Interviewer: The target is an antibiotic biosynthesis monooxygenase from Planctomycetota.

Target sequence: MKKKEAKNVITGFTHYTTKPGTGETFLFHCQAFMKQTRTESGCIHFELFQSHTCSTCFIIYHKWESAKVWEEHLNMKYTAEFINAINHIVDKVELIEASETPDTFV

Starting nanobody, numbered sequentially along the chain: QVQLVESGGGLVQAGGSLRLSCAASRSFFIFYTVGWYRQAPGKQRELVADIDIVGTTNYADSVKGRFTIARDNAKNTAYLQMNSLKPEDTAVYYCNAKNQPNKDDELWGQGTQVTVSS

Predicted complex (target, then binder):
């Protein structure tokens, strides 16, 4: 059975743990950030999730056409502004980089 | 976890230049204010320069106009360009990263030696 290699696509899951009572503030900043980010050429996905069992636990799933567009996103002024705005309400942040697994295996 | 690795130190003649690099591991570097500190033998560690997450820079008076700090968030790297070096710039240079809301989240590199010969 042949493995298919992933495209040059960049996929990430950014996990945020916020301070108690700051979820609405976090969501407010995320909504503005998502609106701006989704207009970027080469942004395939940019989706926010909140855990059902941990009210301070959030994930941004993001997917980019290439490393270059991901790098451009990280260097946008509004990306820096978002990070600065949430920095005081976030206790932990972790970026998990991943690739899709081929669905032709079993 | 963020880990910091410095590089670019060495021996240089007065008037020369060096570029220090501080690379973060595979964690989010963009959540940190990054700074360079230096310590000469028998002296206290002092701030040289820092750069916050929106790119605002701050410099010690002794290095203004000679040193430039920059960051590349995509590469999880910060740089200190040191020009017009003087013997008094001789020190171990340390990279530092501070998370603003979690003051206990502060990281230091191992340091890199800079020696400026007269």
């Amino acid at each position: 059975m042949k493995k298919k290699e992933a495209k040059n696509v960049i996929t990430g899951f950014t996990h945020y743990t916020t301070k108690p009572g700051t979820g609405e503030t976090f969501l407010f900043h995320c909504q503005a950030f998502m609106k701006q980010t989704r207009t970027e050429s080469g942004c395939i996905h940019f989706e926010l999730f909140q855990s059902h069992t941990c009210s301070t636990c959030f994930i941004i799933y993001h997917k980019w056409e290439s490393a270059k567009v991901w790098e451009e996103h990280l260097n946008m002024k509004y990306t820096a502004e978002f990070i600065n705005a949430i920095n005081h309400i976030v206790d932990k942040v972790e970026l998990i980089e991943a690739s899709e697994t081929p669905d032709t295996f079993v | 976890q963020v880990q910091l690795v410095e590089s670019g130190g060495g021996l240089v003649q007065a008037g020369g230049s060096l570029r220090l690099s501080c690379a973060a591991s595979r964690s989010f570097f963009i959540f940190y204010t990054v700074g360079w500190y230096r310590q000469a033998p028998g002296k206290q560690r002092e701030l040289v320069a820092d750069i916050d997450i929106v790119g605002t820079t701050n410099y010690a008076d002794s290095v203004k106009g000679r040193f430039t700090i920059a960051r590349d968030n995509a590469k999880n790297t910060a740089y200190l360009q040191m020009n017009s070096l003087k013997p008094e710039d001789t020190a171990v240079y340390y990279c530092n990263a501070k998370n603003q809301p979690n003051k206990d989240d502060e990281l230091w590199g191992q340091g890199t030696q800079v020696t400026v010969s007269s």

Designer: All structures and binding outcomes here are computational predictions, and none has been measured.

Interviewer: The first round tries V54W in the binder's CDR2. What happens?

Designer: Predicted binding is weaker. V54 rests against N84 on a target helix, but with tryptophan the model cannot place the binder reliably. The broad indole ring may be too large for this spot, and the starting sequence remains the working design.

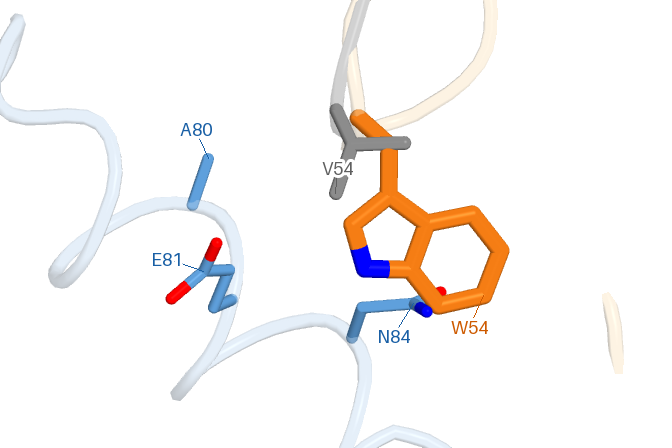
V54W is overlaid on the earlier pose near target A80, E81 and N84, with the old side chain gray, the new one orange and target residues blue. The close-ups each come from a single predicted structure, whose polar contacts are dashed; the text goes by what most predictions agree on, which may be fewer bonds.

Interviewer: What about F28I+F31Y+I53S+P101Y?

Designer: The modelled interface deteriorates, so we keep none of them. Originally, binder F28 lies against target T14, E94 and L95, F31 against Y16, I83 and V93, and I53 against I83 and N87. The variant has no dependable pose. Adding hydroxyl groups beside the target's hydrophobic I83 could be costly, but no substitution is isolated.

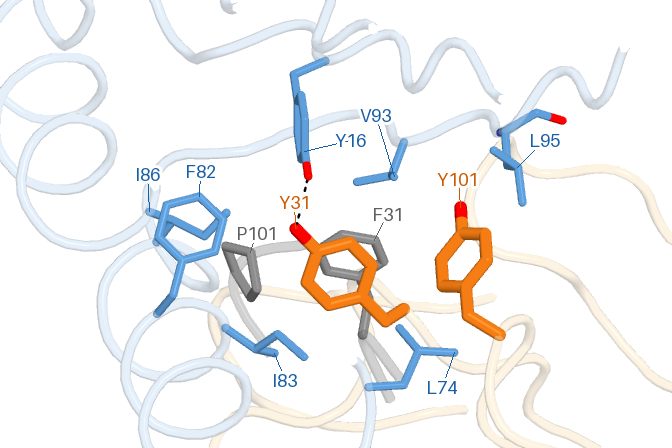
F31Y and P101Y are shown with target Y16, L74, I83, I86 and V93.

Interviewer: And F28L+I30F+P101L+N102K?

Designer: Predicted binding is reduced, and the working design stands. Binder I30 had nestled against target L74 and I83, while in CDR3, P101 only grazed the target's N87 and V90, and N102 its D91. Lysine might in principle pair with that aspartate, but the variant's placement is too uncertain to show it.

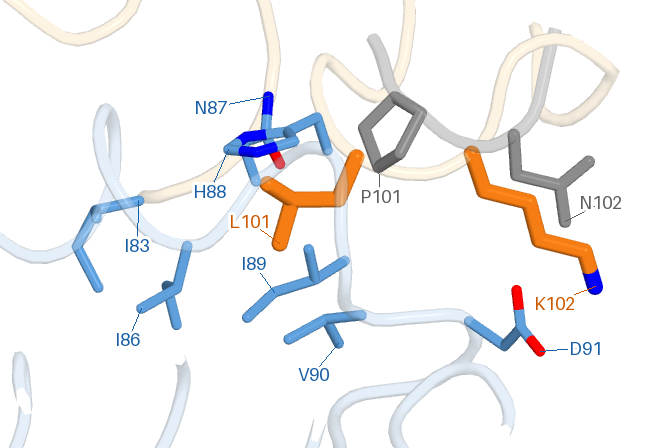
P101L and N102K are overlaid on the earlier pose near target N87, V90 and D91.

Interviewer: What does F28L do alone, in CDR1?

Designer: Predicted binding is essentially unchanged, so it is not adopted. Leucine gives up the target's T14 and L95, keeps E94 and reaches V93. The aromatic ring appears dispensable when another hydrophobic side chain takes its place.

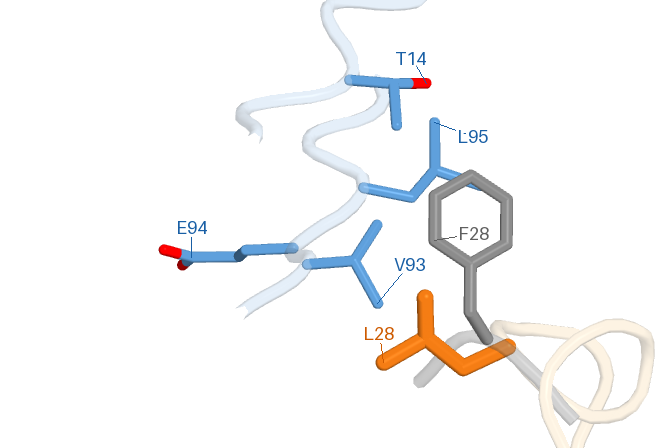
F28L is shown with target T14, V93, E94 and L95.

Interviewer: How does I53V fare in CDR2?

Designer: The modelled interface is about as good as before, and we keep isoleucine. Valine, shorter by one carbon, still meets target I83 and trades N87 for N84, apparently an even exchange along the same helix.

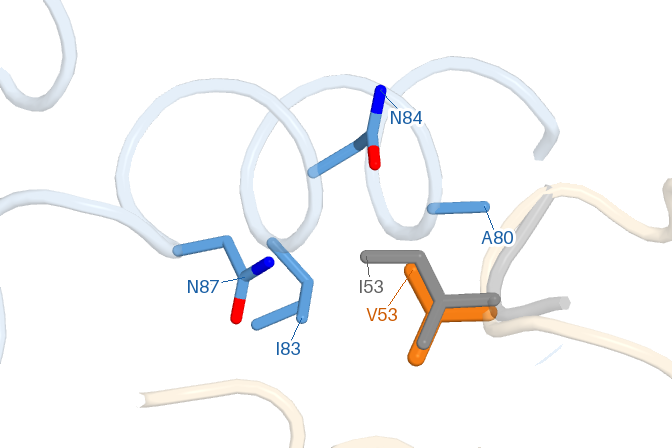
I53V is shown with target A80, I83, N84 and N87.

Interviewer: Next comes F28L+I30L+P101M+D104G.

Designer: Predicted binding is much stronger, and this becomes the working design. Where proline only skimmed the surface, M101 settles against target N87, V90 and V93. Its long, flexible, nonpolar side chain plausibly suits those valines. Binder L30 keeps target I83 and exchanges L74 for T79 and A80. Neither L28 nor G104 holds a consistent contact, and D104 had none either.

Elsewhere, the backbone of framework A74 gains a hydrogen bond to target N75, and binder I53 loses target N87. Methionine is an attractive explanation, but the gain belongs to the whole set.

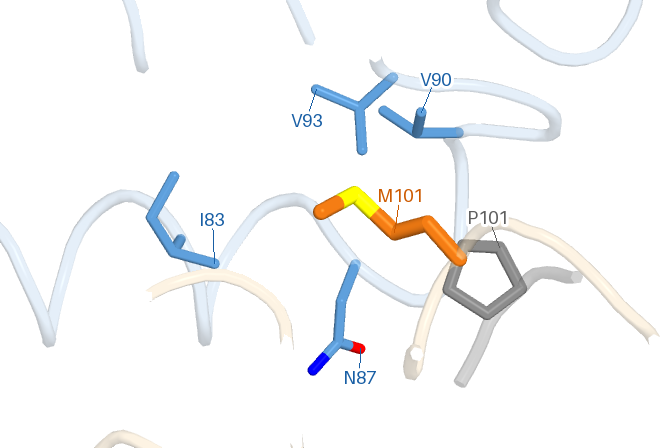
P101M is shown near target I83, N87, V90 and V93, with the old binder overlaid on the new pose.

Interviewer: What follows from N99F in CDR3?

Designer: It is expected to reduce affinity sharply, so asparagine stays. N99 only brushes target V93, and with phenylalanine no reliable pose emerges. So faint a contact does not explain the loss. Perhaps the asparagine helps shape the loop.

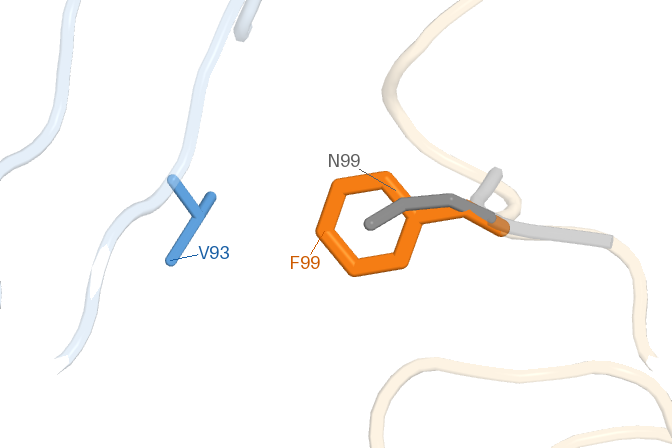
N99F is shown with target V93.

Interviewer: And S27T in CDR1?

Designer: The modelled interface improves, and T27 joins the working design. Serine was only just within reach of target L95 and E97, and threonine makes no lasting contact. Meanwhile, binder I53 shifts from target N84 to A80. The contacts give no clear reason for the gain, though threonine's branched side chain may influence how CDR1 sits.

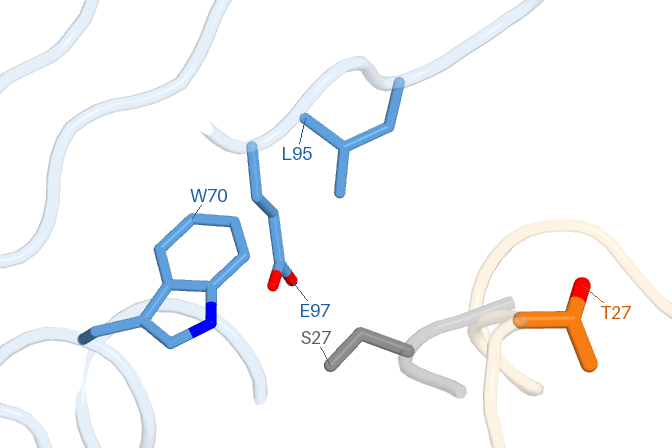
S27T is shown with target W70, L95 and E97.

Interviewer: What about M101I?

Designer: Predicted binding is about the same, and methionine is retained. Isoleucine preserves the contacts with target N87, V90 and V93 and adds K92. Binder D72 and the backbone of binder N73 also form hydrogen bonds to target N75. Extra contacts bring no net benefit here, and either aliphatic side chain seems to serve.

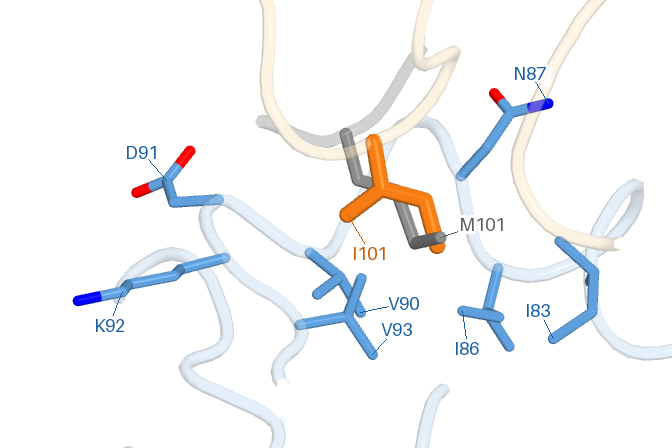
M101I is shown with target N87, V90, K92 and V93.

Interviewer: How does L28I+L30R+Q100P+N102S turn out?

Designer: Predicted binding is far weaker, with no trustworthy pose, so we discard it. In the working design, L28 now sits against target W70, L74 and L95, and L30 against T79, A80 and I83. Binder N102 touches target K92 and V93 and hydrogen-bonds to the V93 backbone. Arginine brings charge to a largely nonpolar patch, serine may be too short for that bond, and proline may distort CDR3. Any of these could contribute.

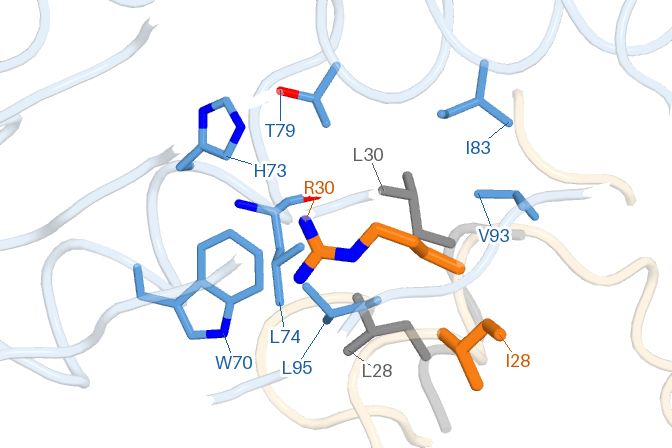
L30R and L28I are overlaid on the earlier pose near target W70, L74, T79, I83 and L95.

Interviewer: What does V54I give?

Designer: There is no appreciable change in predicted binding, so valine stays. Both residues lean on target A80 and N84. This position seems to accept an extra carbon without profiting from it, whereas the much larger tryptophan fared worse in the starting design.

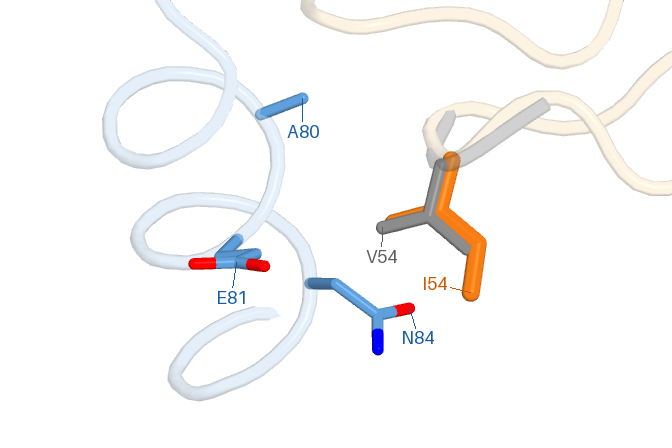
V54I is shown with target A80, E81 and N84.

Interviewer: And I53V on the current working design?

Designer: This time it is expected to enhance affinity, and we carry it forward. Valine keeps target A80 and I83 and adds N84, although binder L30 loses target A80. The shorter side chain may let CDR2 seat better against the helix. The same substitution was neutral earlier, so its value appears to depend on the rest of the binder.

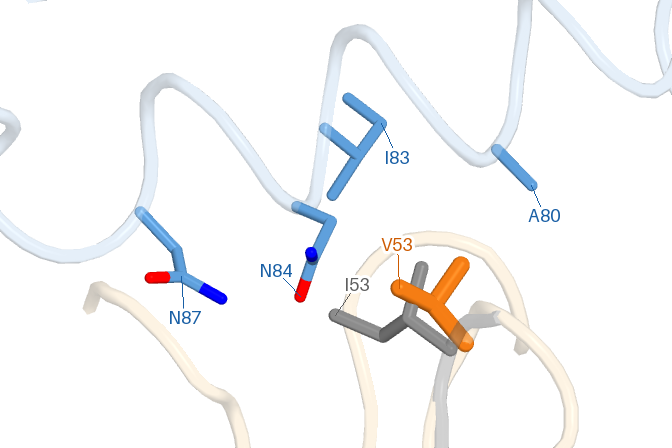
I53V is shown with target A80, I83, N84 and N87.

Interviewer: Now L30F+F31L+V54T+Q100Y.

Designer: The modelled interface deteriorates badly, and the working design is kept. Binder L30 and F31 both met target I83, with F31 also reaching V93, and Q100 lay against target N87. The variant cannot be placed with confidence. Swapping the aromatic and aliphatic side chains keeps CDR1 hydrophobic but may spoil its shape, though the other substitutions could matter as much.

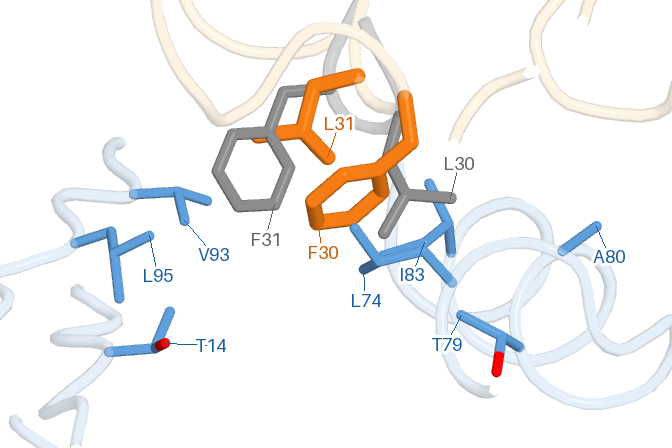
L30F and F31L are shown with target L74, T79, I83 and V93.

Interviewer: What about L30R+F31M+V54R+N102D?

Designer: Predicted binding is greatly reduced, and nothing carries forward. Arginines replace the binder's nonpolar contacts with target T79, I83, A80 and N84. Aspartate lacks the amide with which N102 could donate a hydrogen bond to the target backbone. These are plausible costs, but without a credible pose they remain guesses.

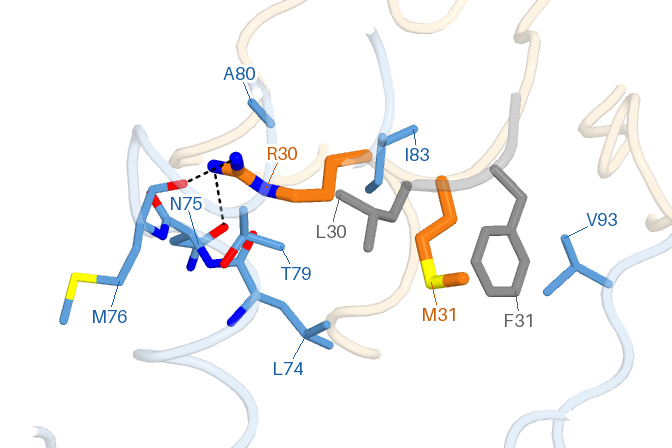
L30R and F31M are shown with target T79, A80, I83 and V93.

Interviewer: And L28Q+L30I+F31N+V54T?

Designer: That set is expected to lower affinity substantially, so it is dropped. Polar amides replace L28, beside target W70, L74 and L95, and F31, beside target I83 and V93. The model finds no convincing arrangement. Burying amides against hydrophobic residues generally costs hydration energy, which may be part of the reason.

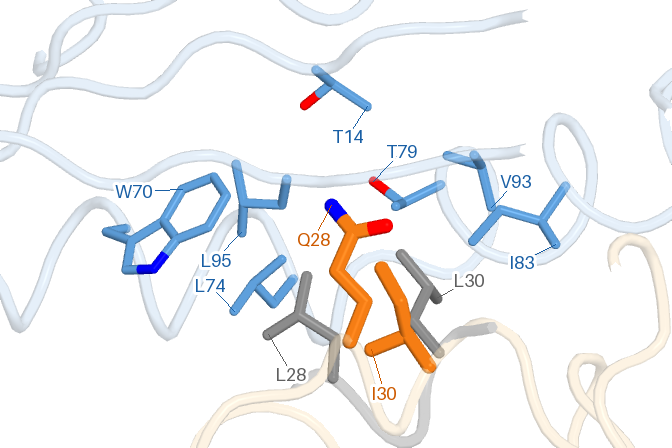
L30I and L28Q are shown with target W70, L74, T79, I83 and L95.

Interviewer: How about V53I+V54A+M101L+N102H?

Designer: Predicted binding is much weaker, the pose is uncertain, and we stay with the working design. The set reverses the favorable change at 53, trims the side chain facing target A80 and N84, and alters both CDR3 residues that meet target V93. Even fairly conservative changes may add up, though their shares cannot be separated.

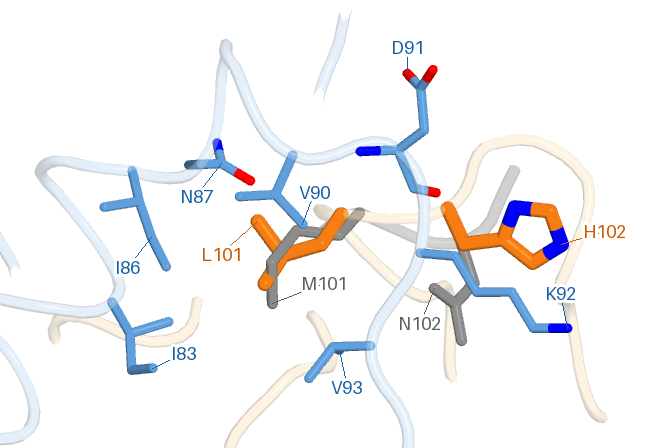
M101L and N102H are shown with target N87, V90, K92 and V93.

Interviewer: What happens with F31Y+V53W+M101Y+N102Y?

Designer: The modelled interface deteriorates severely, and the set is rejected. Every position receives a larger, aromatic side chain where the previous residue already touched the target, around its I83 and V93. Crowding is a reasonable suspicion, but there is no reliable pose to confirm it.

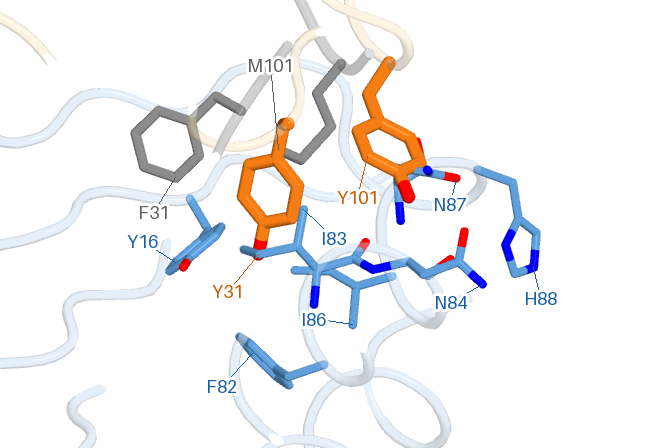
M101Y and F31Y are overlaid on the earlier pose near target Y16, I83, I86 and N87.

Interviewer: And L28A+L30D+F31L+N99Q?

Designer: Predicted binding falls steeply, leaving the working design in place. Alanine probably cannot span target W70, L74 and L95 as leucine did, aspartate puts a charge where L30 met target T79 and I83, and the ring at 31 is gone. With the binder's position unresolved, none can be blamed individually.

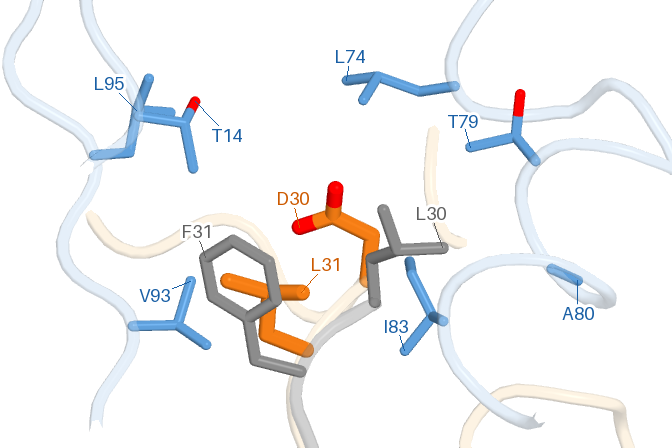
F31L and L30D are shown with target L74, T79, I83 and V93.

Interviewer: What does F31M+V54L+N99Y+M101F do?

Designer: Predicted binding is far weaker, although a pose is retained, and we do not adopt it. F101 adds target I83 and I86 to methionine's contacts, but M31 loses I83 and keeps only V93. Binder L54 trades target A80 for E81, and Y99 merely grazes target V93, as asparagine did. Unchanged residues suffer too: L28 loses target W70 and L74, and N102 loses target K92. A broader contact at one position may come at the expense of the overall fit.

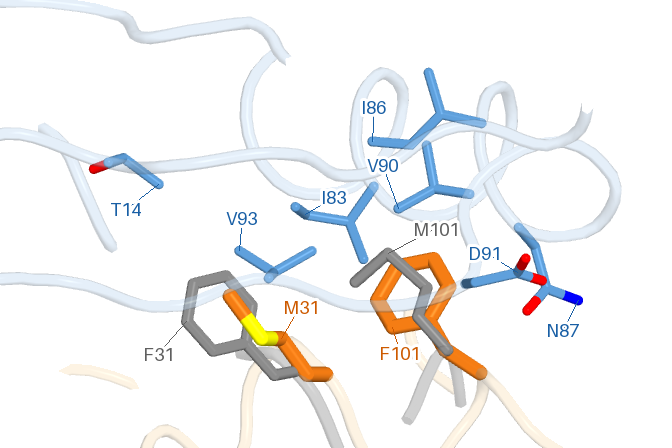
M101F and F31M are shown with target I83, I86, N87, V90 and V93.

Interviewer: Which design is best overall?

Designer: The one carrying S27T+F28L+I30L+I53V+P101M+D104G. Its predicted binding is far stronger than the starting nanobody's, and its interface is modelled with confidence.

Final sequence: QVQLVESGGGLVQAGGSLRLSCAASRTLFLFYTVGWYRQAPGKQRELVADIDVVGTTNYADSVKGRFTIARDNAKNTAYLQMNSLKPEDTAVYYCNAKNQMNKGDELWGQGTQVTVSS

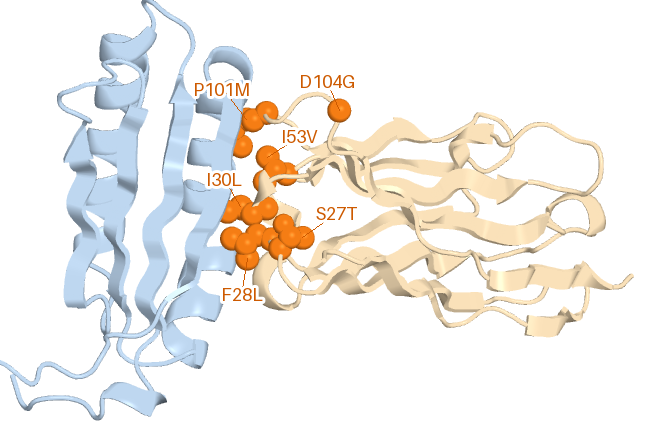
The final complex is shown with the target pale blue, the binder pale orange and side chains that differ from the start as orange spheres.

Interviewer: So what does this target want from a binder?

Designer: The predictions favor closely fitted hydrophobic side chains across its helices and neighboring strand. In CDR1, that means leucine at 28 for target W70, L74 and L95, leucine at 30 for T79 and I83, and phenylalanine at 31 for I83 and V93. Threonine is favored at 27, apparently indirectly. In CDR2, compact branched residues suit the helix bearing target A80, I83 and N84: valine at 53, and valine or isoleucine at 54.

In CDR3, methionine or isoleucine at 101 covers target N87, V90 and V93, with Q100 also meeting N87. Polar anchors flank this core, with binder N102 hydrogen-bonding to the target's V93 backbone and the backbone of framework A74 to target N75.

The predictions argue against tryptophan at 54 and phenylalanine at 99, each unfavorable on its own. They also discourage charged or polar residues at 28, 30 and 31, and adding several bulky rings at once, although that evidence comes only from combined substitutions.